Target, a DnaA N-terminal domain-containing protein from Clostridiaceae: MNAQLKEMWEKTLNILKGELSEVSFNTWIKSAEPMAMDDKTVRFGVPNDFTREILESRYKDLIMNGIKLITSKKYNIEFYILSDDQAEEEVVKESIEINKRGSVIPNDE

Starting antibody Fv: VH: EVQLVESGGGLVQPGGSLRLSCAASEFTSRPYIMSWVRQAPGKGLEWVSVIFLSGKTLYADSVKGRFTISRDNSKNTLYLQMNSLRAEDTGVYYCARIESISKEYWGQGTLVTVSS VL: DIQMTQSPSSLSASVGDRVTITCQASQDIIMVLNWYQQKPGKAPKLLIFDIDNLQTGVPSRFSASGSGTDFTFTISSLQPEDIATYYCHQFSSNSATFGQGTRLEIK

Computed backbone of the complex, before any changes:
Amino acid sequence: MNAQLKEMWEKTLNILKGELSEVSFNTWIKSAEPMAMDDKTVRFGVPNDFTREILESRYKDLIMNGIKLITSKKYNIEFYILSDDQAEEEVVKESIEINKRGSVIPNDE
Amino acid sequence: EVQLVESGGGLVQPGGSLRLSCAASEFTSRPYIMSWVRQAPGKGLEWVSVIFLSGKTLYADSVKGRFTISRDNSKNTLYLQMNSLRAEDTGVYYCARIESISKEYWGQGTLVTVSS
Amino acid sequence: DIQMTQSPSSLSASVGDRVTITCQASQDIIMVLNWYQQKPGKAPKLLIFDIDNLQTGVPSRFSASGSGTDFTFTISSLQPEDIATYYCHQFSSNSATFGQGTRLEIK
């Protein structure tokens, strides 16, 4: 994971911690792992499809606004499932390799 | 700010069919988690069905196989096709839409009466 | 499916009283638990989302907590406008279920 991305996300988490209860923050926001970032988009890994649905519907705008406060730029937010089916461990490893090579992620679903 | 308006309710005989619609007052370009919830006269709320962002659907056991939830994103409209209606399906049917952490919208409801 | 057992079914209290309503899930996998207020002839209104987060515009006298299978909703000082029926609602990957409701009245 890019050290710059990790630092940005830690600063964003500190802002979001003030916007939510500890239970909601730990359940939803902390379940999202920053995987990649380009000039338009920040991509997060999430543990399952239900978490992705809730993050997309409830929390996406909150995360986007938090990142905007830290970076002064509005990014698109994308969520990808990390712990679904046989490819979960390989997706995590491949995401690490993609971060080393840039922001290409196989097949956005 | 968004208003959801249900329509298509009415009186129908047992075994009949109805199609409910839920139209949003404001166009939105993204999908939302949307659901149908019903309430029999003098009774509590009963969840009926949900459609997820992905298009995946779930149904209450009491309606599974008889009801079908769907949506048309180009018309900003949610549907509930109700077949093989029974007296216990009588009630006010609400649609609901989850948009963000601070926003959840509900319609006013449409009455479905299943009676001979 | 997950069953939501809400207690009590009805409750009578005085203005200023602390009111507590509980909701118990049949399984320990609740991901989303919300609390709704419904007045006669009206659609439900979301008060508390995702266990304990107060919806925007909802008075601070409303609160909730819980984990696992046991969830609690509290009105710290009952007001006349709080007369309503209250519902818990769980939402998971495989089901969505309301509690049977708690009708709240003023003595």

The site was largely helical. The heavy chain (HC) covered target E53 to Y59 and formed salt bridges with target R58 and D61. The light chain (LC) lay against a hydrophobic patch of target W28, F50 and I54 and hydrogen-bonded to target S21, S24 and Y59. Residues are numbered sequentially along each chain. All structures and effects on binding were computed from a model's assessment of the interface, and none was measured. Each variant was compared with the template, the best design up to that point.

Changing F to L at LC position 91 was predicted to be tolerated, with the rank about level. In CDR-L3, F91 had rested against target F50 and I54, whereas the smaller leucine reached only F50. The aromatic ring therefore appeared dispensable, but the edit was not kept.

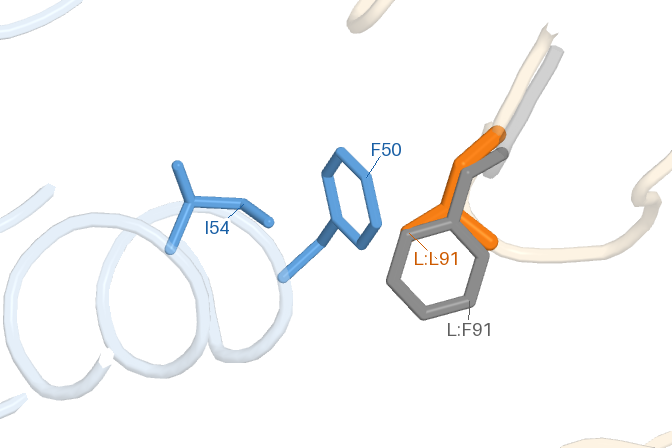
F to L at LC position 91 beside target F50 and I54, with the old side chain gray, the new one orange and target residues blue. Dashes in these pictures mark polar contacts in a single prediction; the text goes by what most predictions agree on, which may be fewer bonds.

A variant with S to D at LC position 92 ranked lower. The serine, also in CDR-L3, had only grazed target F50, and with aspartate the complex could not be modelled reliably. A larger side chain may fit poorly at this edge of the hydrophobic patch, though no contacts were available to confirm it.

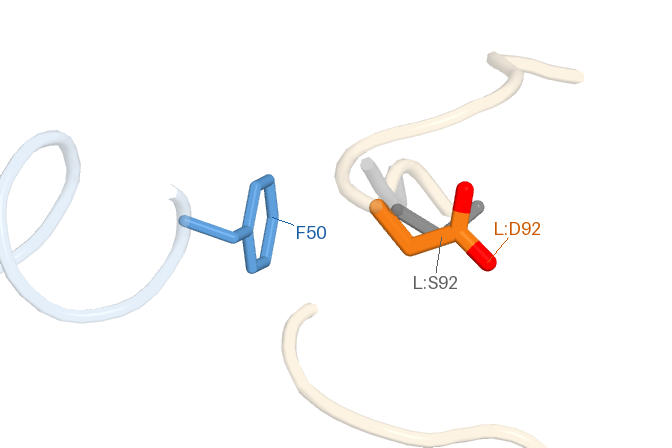
S to D at LC position 92 near target F50, with the variant overlaid on the template's pose.

Together, Y to H at HC position 32 and N to E at LC position 53 were predicted to be advantageous. HC position 32, in CDR-H1, had no stable target contact with either residue. In CDR-L2, the glutamate kept the asparagine's hydrogen bonds to target S24 and the S21 backbone, added another to S21, and packed against target L20, S21 and S24. LC D52 also met target V23, while backbone hydrogen bonds from HC S100 to target S57 and LC D50 to target S24 disappeared. A longer side chain accepting bonds from serine hydroxyls plausibly helped, although neither edit was tested alone. This variant became the template.

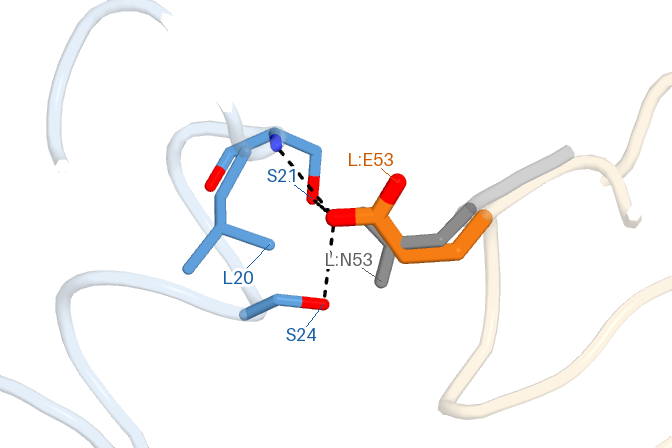
N to E at LC position 53, with target L20, S21 and S24.

Combining L to V at HC position 53 with S to I at LC position 92 lowered the rank. In CDR-H2, valine preserved the backbone hydrogen bond to target E53 and the contact with target E56, but no longer packed against E53. The isoleucine, like the serine, only skimmed target F50. A new salt bridge from HC K56 to target D49 and a backbone hydrogen bond from HC I98 to target S57 evidently did not compensate. Either edit could have been responsible, and both were dropped.

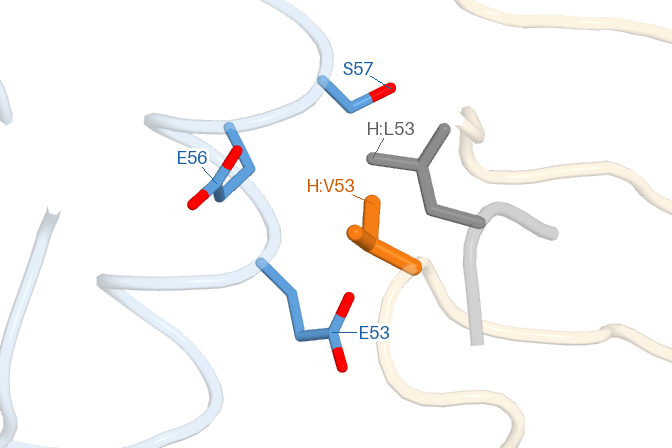
L to V at HC position 53, with target E53, E56 and S57.

The edit D to N at LC position 50 was predicted to be damaging. This CDR-L2 residue kept its hydrogen bond to target Y59 and gained contact with target W28. Elsewhere, HC S100 gained a backbone hydrogen bond to target R58, and LC E53 stopped packing against target S24. Because asparagine has nearly the shape of aspartate without its charge, the result suggested a preference for a short acidic side chain near target R58.

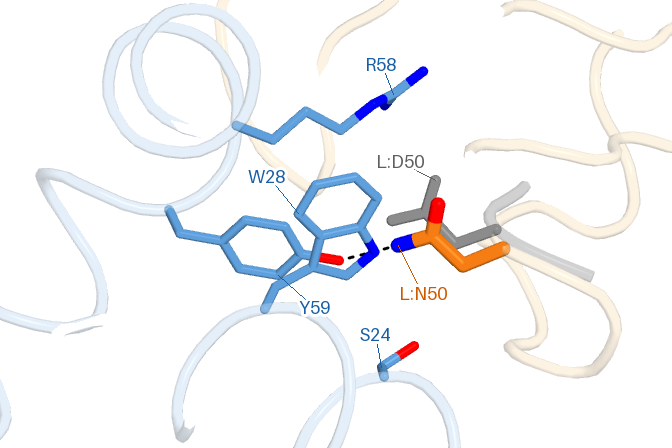
D to N at LC position 50, with target S24, W28, R58 and Y59.

With F to Y at HC position 52 and S to W at LC position 92, the design ranked far lower. HC F52, in CDR-H2, had lain against target F50 and E53, and LC S92 had sat at the fringe of the same phenylalanine. The variant gave no dependable binding geometry. Both edits added bulk near target F50, so crowding was possible, but their effects could not be separated.

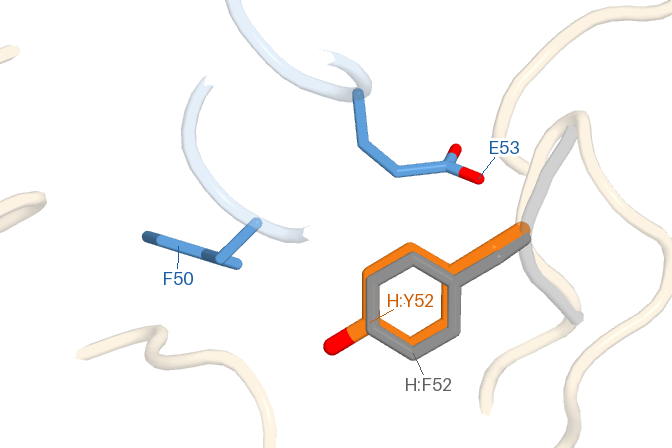
F to Y at HC position 52 near target F50 and E53, with the variant overlaid on the template's pose.

The rank was essentially unchanged by A to S at LC position 96. Neither residue at this CDR-L3 position made lasting contact with the target, which probably explained why the added hydroxyl was tolerated. The template was retained.

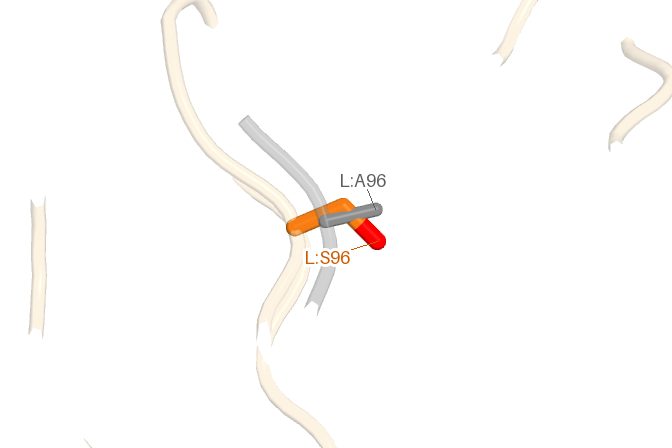
A to S at LC position 96, with no target residue near enough to draw.

A variant carrying I to E at LC position 30 ranked higher. In CDR-L1, isoleucine had only brushed target W28 and F50, whereas glutamate packed against F50. In addition, LC M31 contacted target T27, LC D50 formed a salt bridge with target R58, and HC S100 recovered its backbone bond to target S57. Glutamate may have suited the rim of the patch because its methylene groups can touch a ring while its charge stays in water. The edit was carried forward.

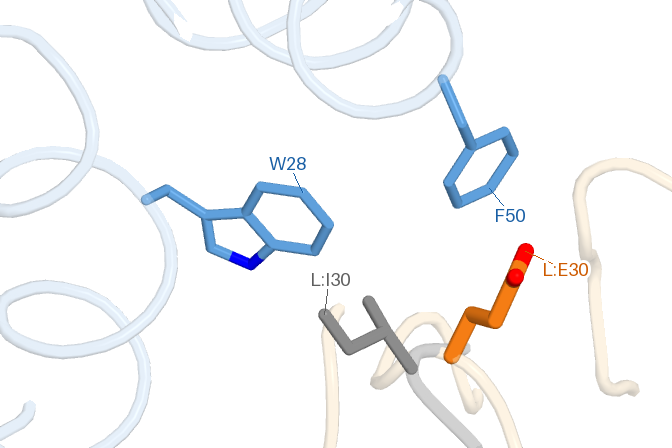
I to E at LC position 30, with target W28 and F50.

Changing S to W at HC position 100 was predicted to be severely damaging. The serine had joined the CDR-H3 backbone to that of target S57 through a hydrogen bond. Tryptophan lost this bond and made only glancing contact with target S57, R58 and L62. Its large ring probably kept the loop from lying close to the helix.

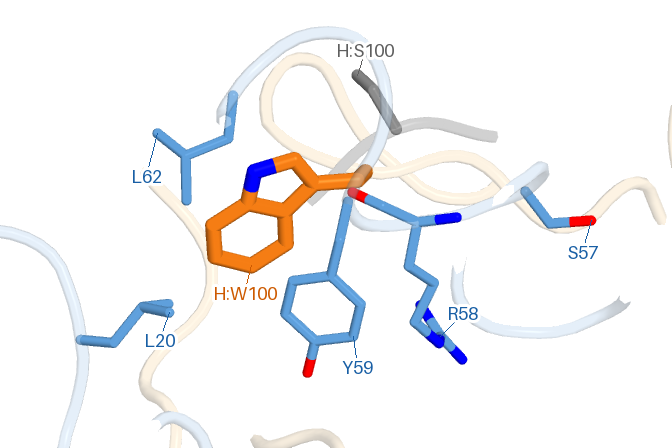
S to W at HC position 100 near target L20, S57, R58, Y59 and L62, with the template overlaid on the variant's pose.

The variant with V to L at LC position 32 ranked far below the template. Both side chains at this CDR-L1 position contacted target W28, F50 and I54, so the differences lay elsewhere. LC D50 gained a hydrogen bond to target W28, but LC F91 lost contact with target I54, LC E53 its packing against target S24, and HC S100 its backbone bond to target S57. One extra carbon in a snug space may have displaced several loops.

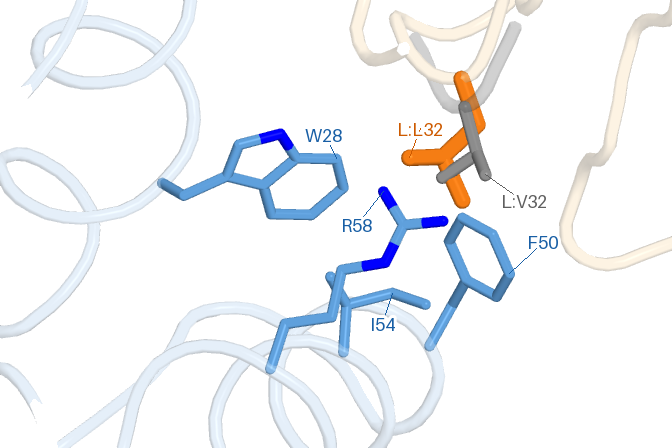
V to L at LC position 32, with target W28, F50, I54 and R58.

Pairing D to E at LC position 50 with S to D at LC position 92 was predicted to be highly damaging. In the template, LC D50 bonded to both target R58 and Y59, while LC S92 scarcely reached target F50. The variant could not be placed on the target with confidence. Lengthening the acid may have disturbed those bonds, but the edit at position 92 had already ranked lower alone, leaving the glutamate's share unknown.

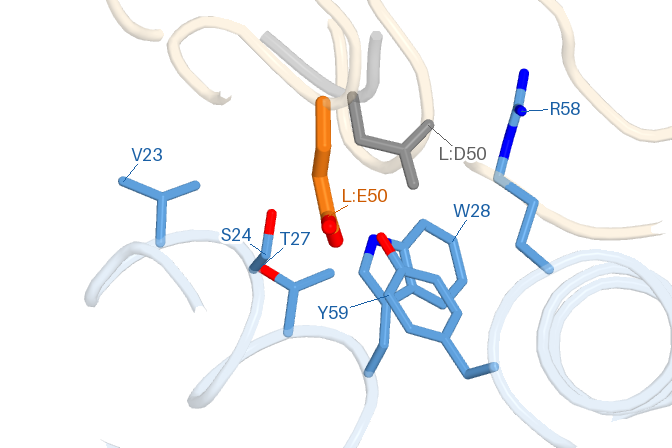
D to E at LC position 50 near target V23, S24, T27, W28, R58 and Y59, with the variant overlaid on the template's pose.

The design ranked lower after I to Q at HC position 101 and F to D at LC position 49. In CDR-H3, glutamine kept the backbone bond to target R58 but lost the isoleucine's packing against target Y59. LC position 49, in the framework, exchanged packing against target R58 for a salt bridge. Its neighbour LC D50 lost its own bridge to that arginine and engaged target S24 and W28, while LC V32 and LC E53 lost packing against target I54 and S24, respectively. The pair thus seemed to relocate a salt bridge at the expense of nonpolar contact.

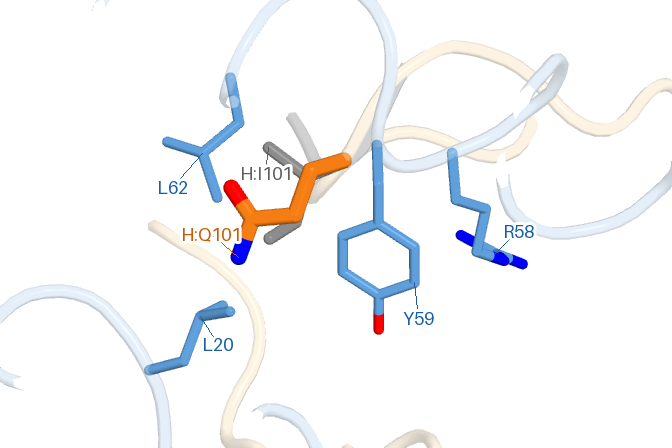
I to Q at HC position 101, with target L20, R58, Y59 and L62.

Introducing E to S at HC position 99 with D to L at LC position 52 was predicted to be damaging. The CDR-H3 residue remained in marginal contact with target S57 and R58. In CDR-L2, leucine lay against target S21 and V23 but could not replace the aspartate's hydrogen bond to S21. That loss was a plausible cause, although each edit also removed a negative charge and neither was isolated.

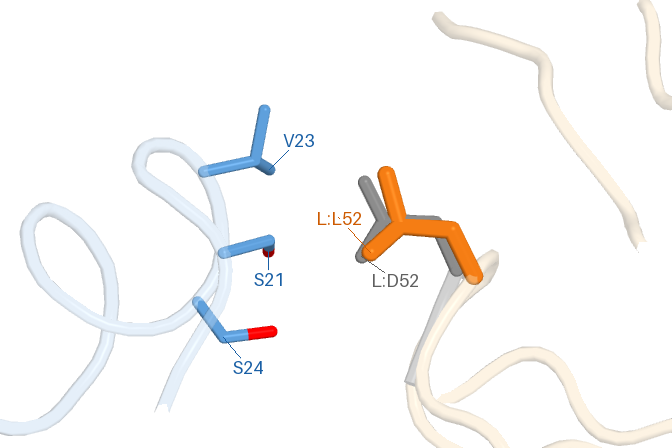
D to L at LC position 52, with target S21, V23 and S24.

A variant combining F to R at HC position 52 and E to I at HC position 99 ranked much lower. Arginine formed salt bridges with target D49 and E53 but gave up the phenylalanine's contact with target F50, and HC I33 lost contact with target E53. The new isoleucine only grazed target S57. Exposed salt bridges may have been a poor exchange for aromatic packing, though the edit at position 99 could also have contributed.

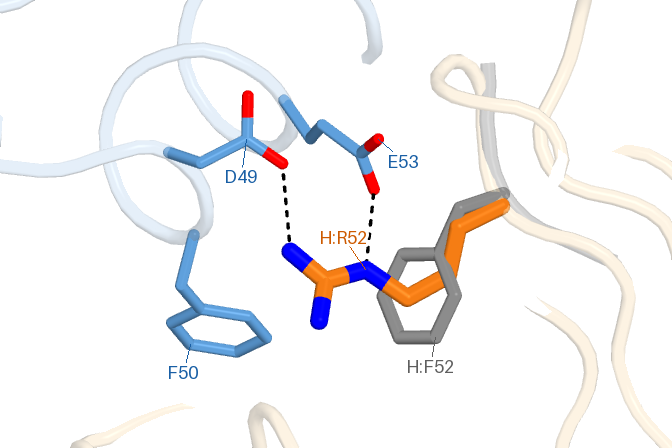
F to R at HC position 52, with target D49, F50 and E53.

Combining M to S at HC position 34 with F to L at LC position 91 was predicted to be advantageous, and both edits were kept. HC position 34, in CDR-H1, had no persistent target contact before or after. The leucine again touched target F50 but not I54. HC I98 gained packing against target S57, while the HC S100 backbone bond to target S57 and the LC D50 bridge to target R58 were lost. These contacts did not explain the improvement. The leucine had been neutral on an earlier template, but the serine was never tested alone.

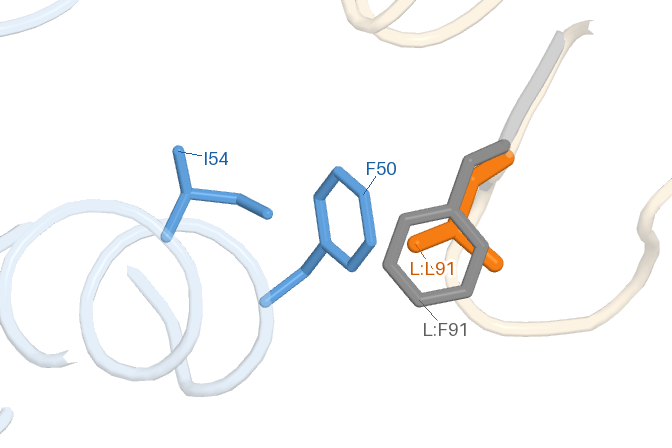
F to L at LC position 91, with target F50 and I54.

This last variant was the best overall and ranked far higher than the start. It carried H32 and S34 on the HC and E30, E53 and L91 on the LC, and its interface was predicted with confidence.

Final design: VH: EVQLVESGGGLVQPGGSLRLSCAASEFTSRPHISSWVRQAPGKGLEWVSVIFLSGKTLYADSVKGRFTISRDNSKNTLYLQMNSLRAEDTGVYYCARIESISKEYWGQGTLVTVSS VL: DIQMTQSPSSLSASVGDRVTITCQASQDIEMVLNWYQQKPGKAPKLLIFDIDELQTGVPSRFSASGSGTDFTFTISSLQPEDIATYYCHQLSSNSATFGQGTRLEIK

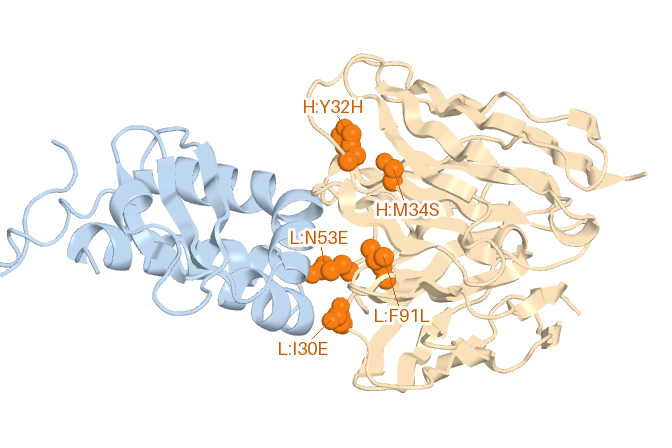
The final complex, with the target pale blue, the binder pale orange and side chains that differ from the start as orange spheres.

Overall, the predictions favored closely fitted nonpolar side chains over target W28, F50 and I54: valine at LC position 32, phenylalanine at HC position 52, and leucine or phenylalanine at LC position 91. Around that patch they favored acids, namely LC E30 at the rim, LC D50 by target R58 and Y59, and LC D52 and E53 toward target S21 to S24. The higher-ranking designs also held target E53 through hydrogen bonds from HC L53 and S54, and enclosed target R58 with packing from HC I98 and LC F49, the backbone of HC I101 and a salt bridge from HC E104.

The predictions disfavored added bulk at LC position 32 or HC position 100, loss of charge at LC position 50, and every variant that replaced LC S92. Less certainly, since the evidence came from paired edits, they disfavored trading aromatic packing for salt bridges or an acid's hydrogen bond for nonpolar contact.